User: The target is the antitoxin YxxD from Bacillota, possibly one domain of it: MEVGYGFLKSKVDNINRIMDPESVLDFRLRQYDFEFYPDIEIYNQFEDDKLVFFEANEVALLSIGFAAENKGKIYYYDKEIAPNLVEFLERLMEDDTFYYDLI

The starting nanobody, numbered sequentially along its chain, is: QVQLQESGGGLVQAGGSLRLSCAASGSLDLVLYMGWYRQAPGKQRELVAAIDVLDNTDYANSVKGRFTISRDNAANTVYLQMNSLKPEDTAVYYCNVFYLGGSISTEDYWGQGTQVTVSS

Here is the predicted structure of the unmutated complex.
């Protein structure tokens, strides 16, 4: 499966934005567009081992684990919603509400 | 695709030092994790040292205070400075890179390994 950065289709008006690498780092470092991002501090407690990379809808951002024990897992806060990026994207393309019961 | 180039292994006397290098090249948009694992004959591969995208470091207890991991942010290269080497450090050392690719994929890449042999 080959997917680029940017917006993925949604059947329910989700945003489904895969953030480019600069945006991912800017979010984590609270820089530029994310210096004054509303409610960003909610993510502080989850970012020691996860990196926000995906804007699901108007209120939910998803992250990817980068520590040895959670490497590649997809999260909402500390809740695992997929075991890896490939499965996350495949399930999202089938039904982009698949994780709603988990969040 | 990503390619890993490992260097710096070899034969050294106990108490000596070696510096391992691992350079990652190719279509890497964001390196999330780089590290070194080692495998001695008859043992499972174990983490030695790792550094993540935020420069947090992790070390096996057996190497703390003797080994130092560092990276060159511009070159996607990680280094392992190994001081006060002991015979039990003898192993094949593997570079590992976990990254976010340009086609929004994550890949867990391993080097071919470099032999470190520490003689008494």
């Amino acid at each position: 499966m080959e997917v680029g950065y940017g917006f993925l289709k949604s059947k329910v008006d989700n945003i489904n934005r895969i953030m480019d690498p600069e945006s991912v780092l800017d979010f984590r470092l609270r820089q530029y567009d994310f210096e004054f991002y509303p409610d960003i501090e909610i993510y502080n407690q989850f970012e020691d081992d996860k990196l926000v990379f995906f804007e699901a809808n108007e209120v939910a951002l998803l992250s990817i684990g980068f520590a040895a024990e959670n490497k590649g897992k997809i999260y909402y806060y500390d809740k695992e919603i997929a075991p890896n990026l490939v499965e996350f994207l495949e399930r999202l393309m089938e039904d982009d509400t698949f994780y709603y019961d988990l969040i | 695709q990503v390619q890993l180039q490992e260097s710096g292994g070899g034969l050294v006397q106990a108490g000596g030092s070696l510096r391992l290098s691992c350079a990652a090249s190719g279509s890497l948009d964001l390196v999330l994790y780089m590290g070194w694992y080692r495998q001695a004959p008859g043992k499972q591969r174990e983490l030695v040292a790792a550094i993540d995208v935020l420069d947090n470091t992790d070390y096996a207890n057996s190497v703390k205070g003797r080994f130092t991991i560092s990276r060159d942010n511009a070159a996607n290269t990680v280094y392992l400075q190994m001081n006060s080497l002991k015979p039990e450090d003898t192993a094949v050392y593997y570079c590992n890179v976990f990254y976010l690719g340009g086609s929004i994929s994550t890949e867990d890449y391993w080097g071919q390994g470099t032999q470190v042999t520490v003689s008494s």

Reply: Every structure and binding effect discussed here is predicted by computation, not measured.

User: What does V53A do in the binder's CDR2?

Reply: It ranks worse. Val53 rests against the target's Phe66, whereas the alanine variant has no reliable predicted placement. Trimming the side chain probably leaves too little nonpolar surface against that ring.

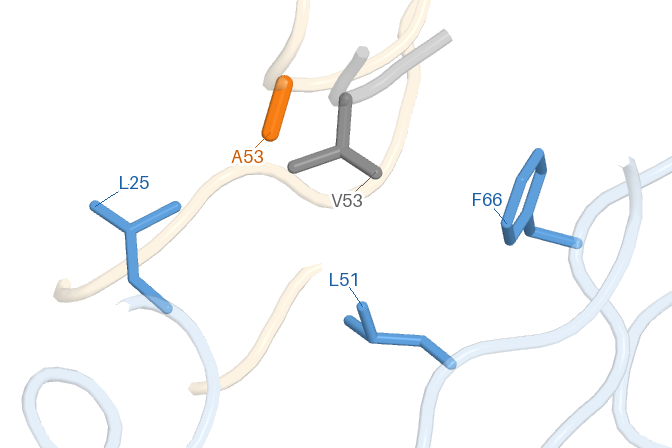
V53A near target Leu25, Leu51 and Phe66, with the old side chain gray, the new one orange and the target's residues blue. Each close-up shows one of several predicted models, with close polar atoms joined by dashes; the text follows the consensus of the predictions, so the two can differ.

User: And D52M, next door?

Reply: This variant ranks better and becomes the baseline. Asp52 touches the target's Phe66, while methionine reaches both Phe66 and Ala67. A flexible, nonpolar side chain plausibly suits this patch better than a charge.

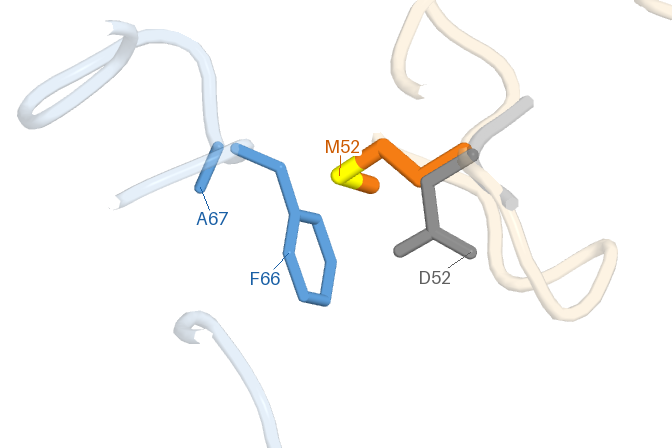
D52M with target Phe66 and Ala67.

User: What about Y33N in CDR1?

Reply: The ranking is about the same, so Tyr33 stays. Its ring lies against the target's Ala67, Ala68 and Lys71. Asparagine trades those contacts for a hydrogen bond to the backbone of Phe66, and the binder's Leu30 picks up target Val24. The exchange appears roughly even.

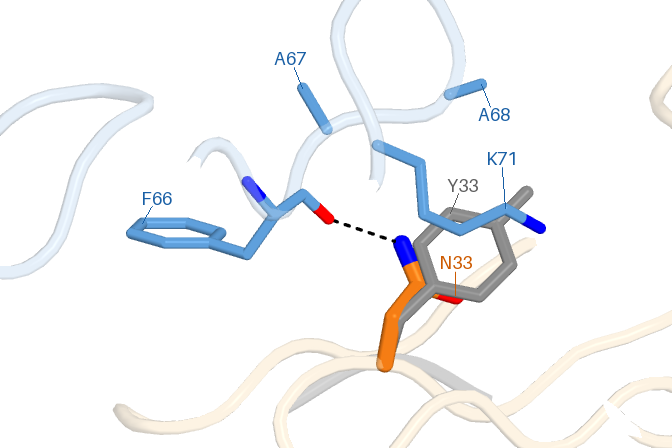
Y33N with target Phe66, Ala67, Ala68 and Lys71.

User: Suppose Y33N comes with I104Y in CDR3?

Reply: The pair ranks level with the baseline and is not kept. Asn33 makes the same backbone bond. Ile104 sits among the target's Val3, Tyr5, Ile18 and Leu85, but Tyr104 meets Glu2 instead. New contacts may compensate, as the binder's Leu30 and Leu100 reach target Val24 and its Leu47 reaches Ala68.

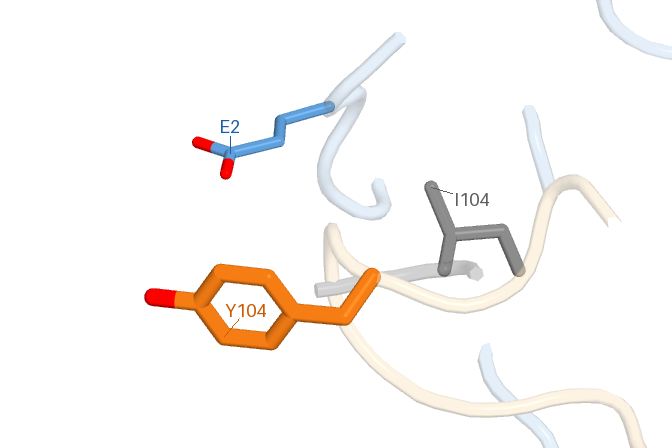
I104Y with target Glu2, the old binder laid onto the new pose.

User: How do D29T, F98T and T106L fare together?

Reply: They rank far worse. In the baseline, Asp29 hydrogen-bonds to the target's Tyr5 and touches Pro21, Phe98 covers Ile64, Lys71 and Gly72, and Thr106 meets Leu85. The variant cannot be placed with confidence. Losing the aromatic ring could matter, but no single substitution can be blamed.

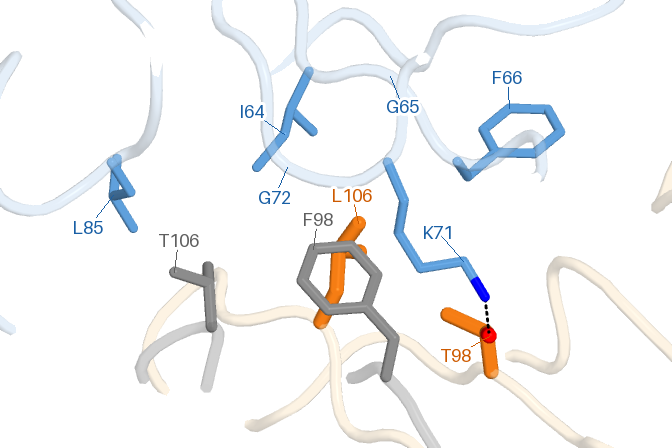
F98T and T106L with target Ile64, Phe66, Lys71, Gly72 and Leu85.

User: What happens with D108R in CDR3?

Reply: The variant ranks far worse. Asp108 forms a salt bridge with the target's Lys71, and with arginine no dependable complex emerges. The likely reason is that an attraction gives way to two neighboring positive charges.

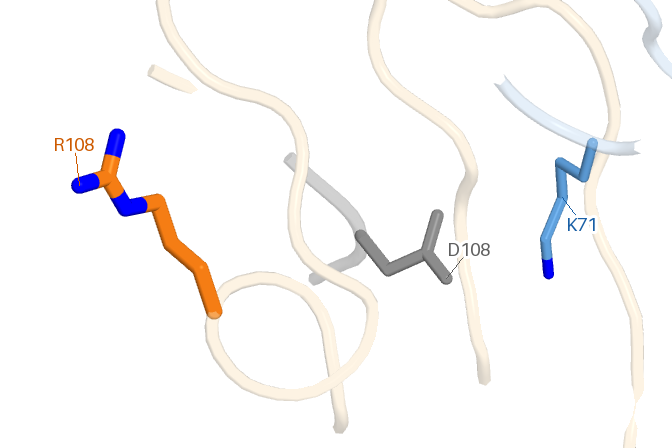
D108R with target Lys71, the variant laid onto the earlier design's pose.

User: And V53M with I104Y?

Reply: That combination ranks worse. The binder's residue 53 shifts from target Phe66 to Leu51. Tyr104 now lies among the target's Tyr5, Ile18, Phe53 and Leu85 and hydrogen-bonds to the backbone of Met19. However, the binder's Leu30 loses target Leu25 and its Thr106 loses Leu85, so seating the ring may come at a cost elsewhere.

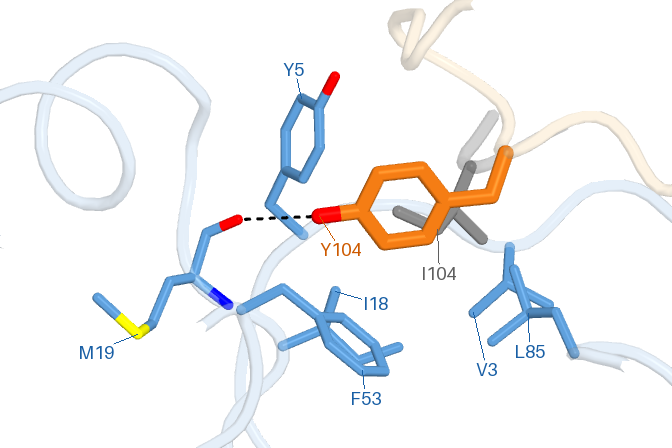
I104Y with target Val3, Tyr5, Ile18, Met19, Phe53 and Leu85.

User: What comes of Y33S, F98Y and L100V?

Reply: Together they rank far worse, leaving the binding mode uncertain. Beforehand, Tyr33 contacts the target's Ala67, Ala68 and Lys71, Phe98 contacts Ile64, Lys71 and Gly72, and Leu100 only grazes Tyr5. Changing both rings near Lys71 may disturb that patch, though the three effects cannot be separated.

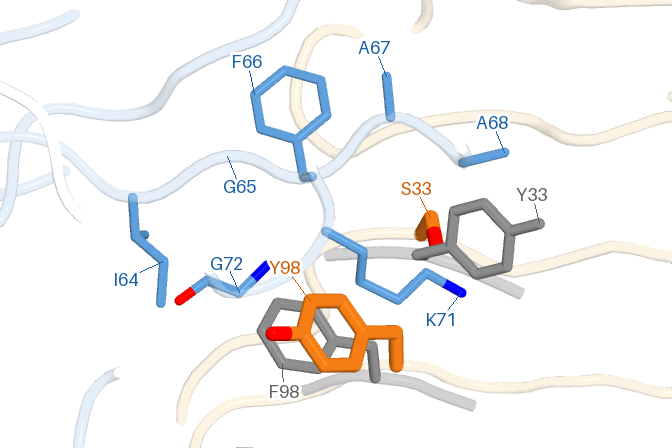
F98Y and Y33S with target Ile64, Phe66, Ala67, Ala68, Lys71 and Gly72.

User: How does D58K in CDR2 do?

Reply: It ranks far worse, with no convincing docked arrangement. Asp58 sits near the target's similarly charged Glu69, so lysine might be expected to help. The contacts do not explain this result.

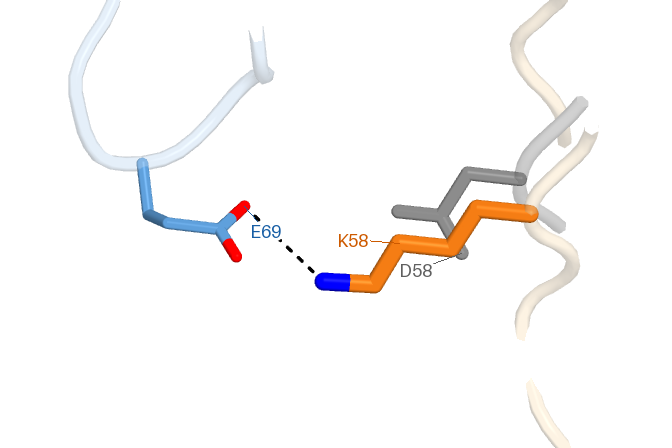
D58K with target Glu69.

User: What about L32V in CDR1?

Reply: Valine ranks worse. It keeps leucine's contact with the target's Phe66 and adds Leu51, but its neighbors rearrange. The binder's Asp29 loses its hydrogen bond to target Tyr5, Tyr33 leaves Ala68, and Leu30 swaps Leu25 for Pro21 and Val24. Although the binder's Tyr37 gains Ala68, the shorter, branched side chain may seat the loop less well.

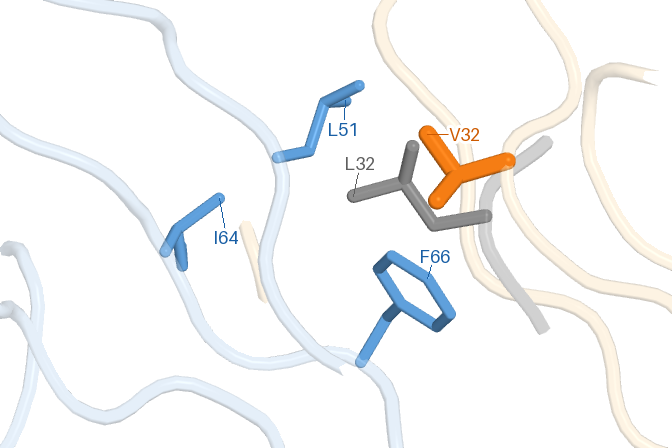
L32V with target Leu51, Ile64 and Phe66.

User: And V53M, I104Y and S105Y together?

Reply: This variant ranks better, and all three substitutions enter the baseline. Ser105 has no lasting target contact, but Tyr105 settles among the target's Val3, Tyr5, Ile18, Phe53 and Leu85 and hydrogen-bonds to the backbone of Met19. It largely takes over the site of Ile104, while Tyr104 moves to target Met1 and Glu2. The binder's Met53 spans Leu51 and Phe66, and its Asn56 bonds to the backbone of target Asp48, although the backbone bond from Gly101 to target Tyr5 is lost.

The other two substitutions rank worse without S105Y, so it makes the difference in this setting. Its ring probably fills the nonpolar site while its hydroxyl finds a polar partner.

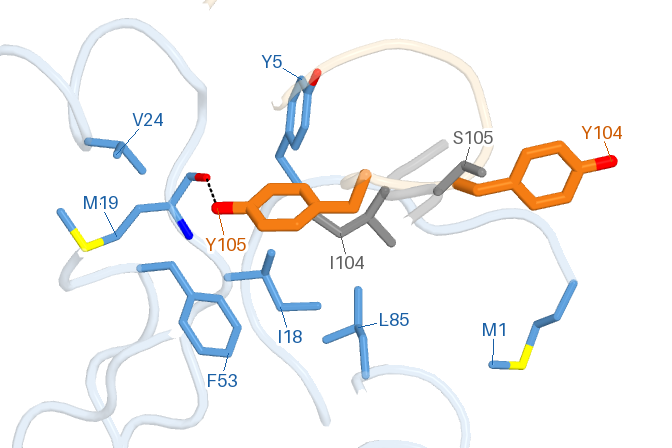
I104Y and S105Y with target Met1, Tyr5, Ile18, Met19, Phe53 and Leu85.

User: What does M34E do in CDR1?

Reply: It ranks far worse. Neither residue makes steady contact with the target, yet the binder's Asn56 loses its bond to target Asp48, Ser103 leaves Glu2 and Tyr105 leaves Val3. This position usually faces a nanobody's core, so a buried charge may unsettle the loops.

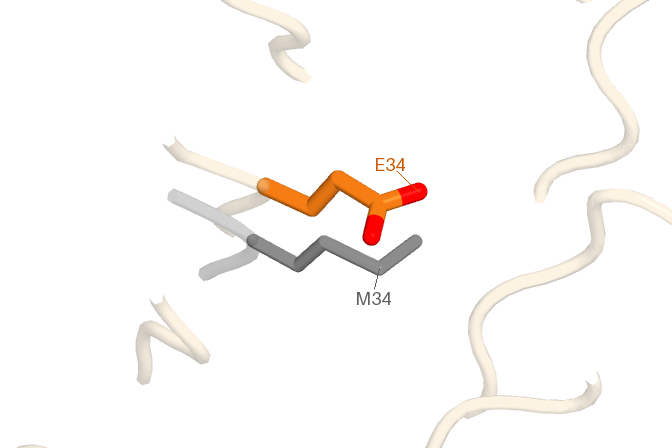
M34E, with no target residue close enough to be drawn.

User: How about Y33N with L54E?

Reply: The pair ranks better and is carried forward. Leu54 leans on the target's Arg28, whereas Glu54 forms a salt bridge with it, and the binder's Met53 now touches Arg28 too. Asn33 trades contacts with target Ala67 and Ala68 for the bond to Phe66's backbone, while the binder's Asn56 loses its bond to Asp48. Since Y33N is neutral on an earlier baseline, the salt bridge is the likelier source of the gain, but L54E is not tested alone.

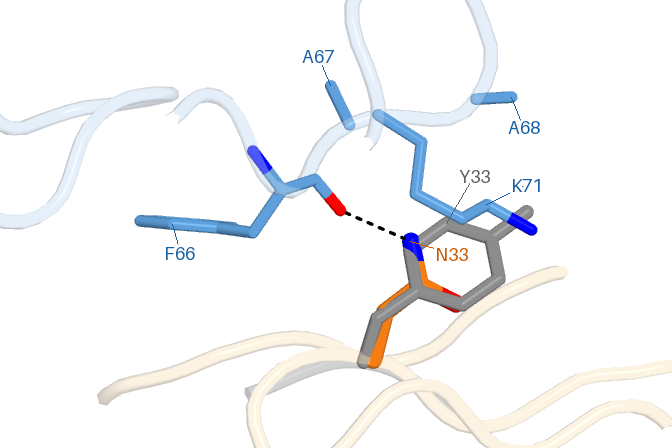
Y33N with target Phe66, Ala67, Ala68 and Lys71.

User: What is the effect of M53D, Y104F and T106M?

Reply: The result ranks far worse and has no trustworthy pose. In the baseline, Met53 touches the target's Arg28, Leu51 and Phe66, Tyr104 touches Met1 and Glu2, and Thr106 touches Ile64. Aspartate may be ill-suited to lie against Leu51 and Phe66, though either CDR3 substitution could also contribute.

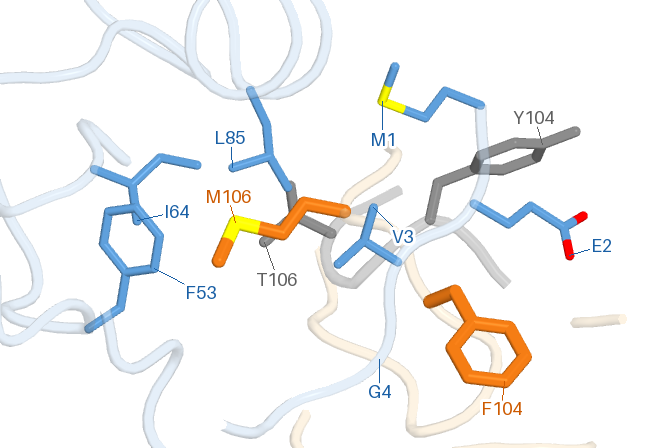
Y104F and T106M with target Met1, Glu2, Val3, Phe53, Ile64 and Leu85.

User: And N33M, F98N and Y105Q?

Reply: These rank far worse, and the model finds no clear way to dock the variant. Methionine cannot make Asn33's side-chain bond to the target's Phe66 backbone. The binder also loses Phe98's ring from target Phe66 and Lys71, and Tyr105's ring from Val3, Ile18, Phe53 and Leu85. Amides probably fill those sites poorly, but the causes are entangled.

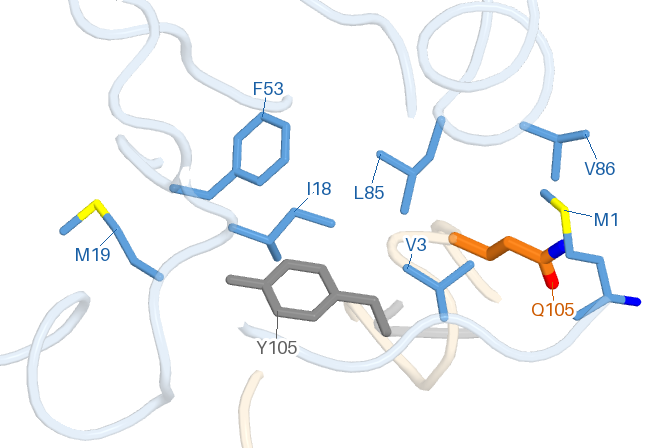
Y105Q with target Val3, Ile18, Met19, Phe53 and Leu85, the variant laid onto the earlier design's pose.

User: Where do M52D, E54L and Y105N land?

Reply: They rank far worse than the baseline. Asp52 keeps the target's Phe66 but loses Ala67. Leu54 lies against target Asp48 and Phe66, with no salt bridge to Arg28. Asn105 merely brushes target Met1, abandoning the tyrosine's site and its bond to Met19. New contacts with target Lys71 and Ala68 apparently do not make up for these combined losses.

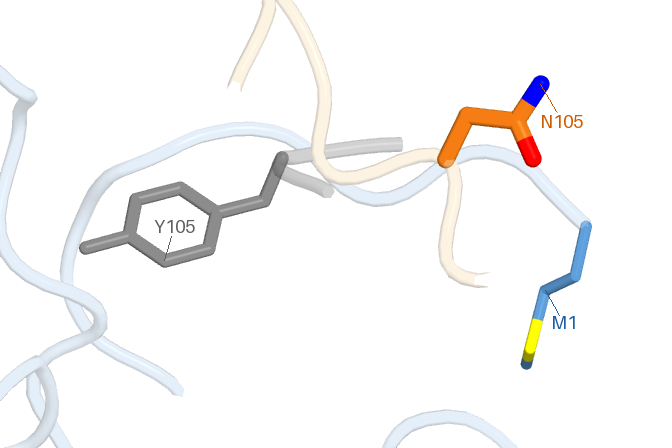
Y105N with target Met1, the old binder laid onto the new pose.

User: What about N33R with Y105M?

Reply: This pairing ranks far worse. Arg33 preserves the bond to the target's Phe66 backbone and adds Ala67 and Ala68. Met105, however, only skims target Val3, Leu85 and Val86 and lacks the bond to Met19. The backbone pairing of the binder's Ser103 with Val3 also disappears. That points toward losing the tyrosine, although arginine is not cleared.

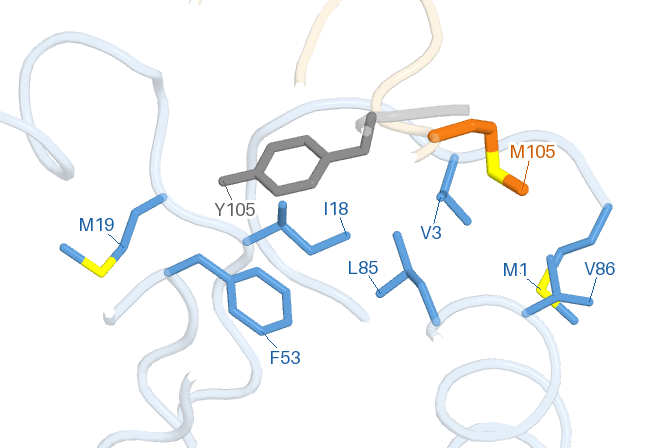
Y105M with target Val3, Ile18, Met19, Phe53, Leu85 and Val86.

User: How does D29F in CDR1 fare?

Reply: It ranks far worse. Asp29 touches the target's Pro21, and with phenylalanine the binder's placement becomes unreliable. The ring may be too bulky or may alter the loop, but this contact alone does not explain so large a drop.

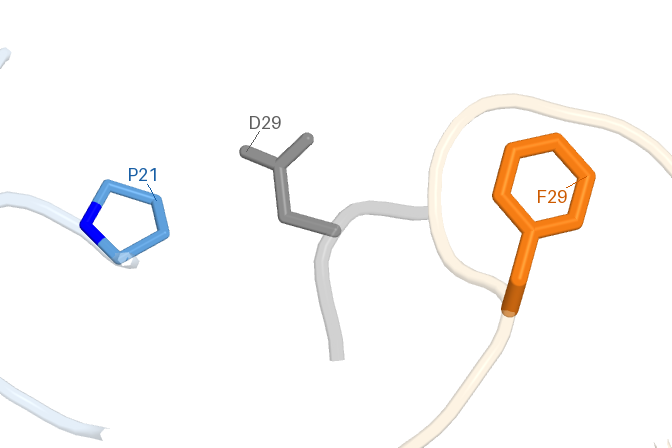
D29F with target Pro21, the variant laid onto the earlier design's pose.

User: And D29F together with L100I?

Reply: That also ranks far worse. Phe29 retains the contact with the target's Pro21, but where Leu100 rests on Pro21 and Val24, isoleucine just glances off Leu51. The binder's Leu32 loses target Leu51, Ser103 loses its backbone pairing with Val3, and Tyr105 loses Ile18. D29F is damaging alone, so the share due to L100I is unclear.

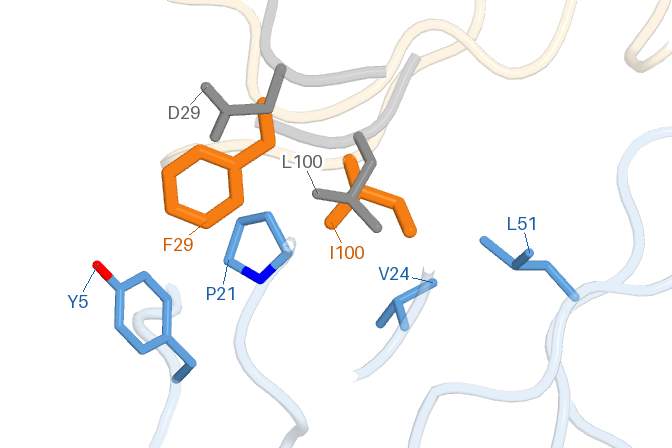
D29F and L100I with target Tyr5, Pro21, Val24 and Leu51.

User: Which design is best overall?

Reply: The one carrying Y33N, D52M, V53M, L54E, I104Y and S105Y ranks far better than the start, and its interface is predicted with confidence. Its sequence is: QVQLQESGGGLVQAGGSLRLSCAASGSLDLVLNMGWYRQAPGKQRELVAAIMMEDNTDYANSVKGRFTISRDNAANTVYLQMNSLKPEDTAVYYCNVFYLGGSYYTEDYWGQGTQVTVSS

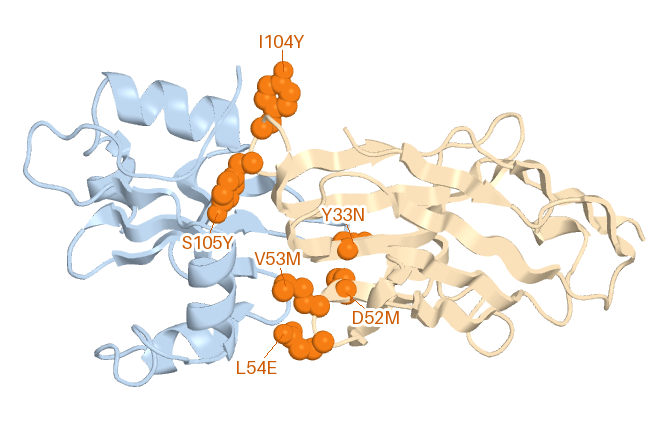
The whole final complex, with the target pale blue, the binder pale orange and the side chains that differ from the start as orange spheres.

User: So what does this target want from a binder?

Reply: The predictions favor filling two largely nonpolar patches. One, around the target's Leu51, Phe66 and Ala67, takes the binder's Leu32, Met52 and Met53, with Phe98 bridging Phe66 and Lys71. The other, formed by target Val3, Ile18, Phe53 and Leu85, takes Tyr105, which also hydrogen-bonds to the backbone of Met19. Nearby, the binder's Ser103 pairs with target Val3 through its backbone, and Leu100 covers Pro21 and Val24.

They also favor acidic partners for two of the target's positive charges, with Asp108 facing Lys71 and Glu54 facing Arg28. At binder position 33, asparagine bonded to the target's Phe66 backbone serves about as well as tyrosine.

The predictions argue against shrinking binder residues 32 or 53, putting arginine at 108 or lysine at 58, adding a charge at 34, or placing phenylalanine at 29. Every variant replacing Phe98 or Tyr105 also ranks far worse, so both are worth keeping, though those replacements always come with other substitutions.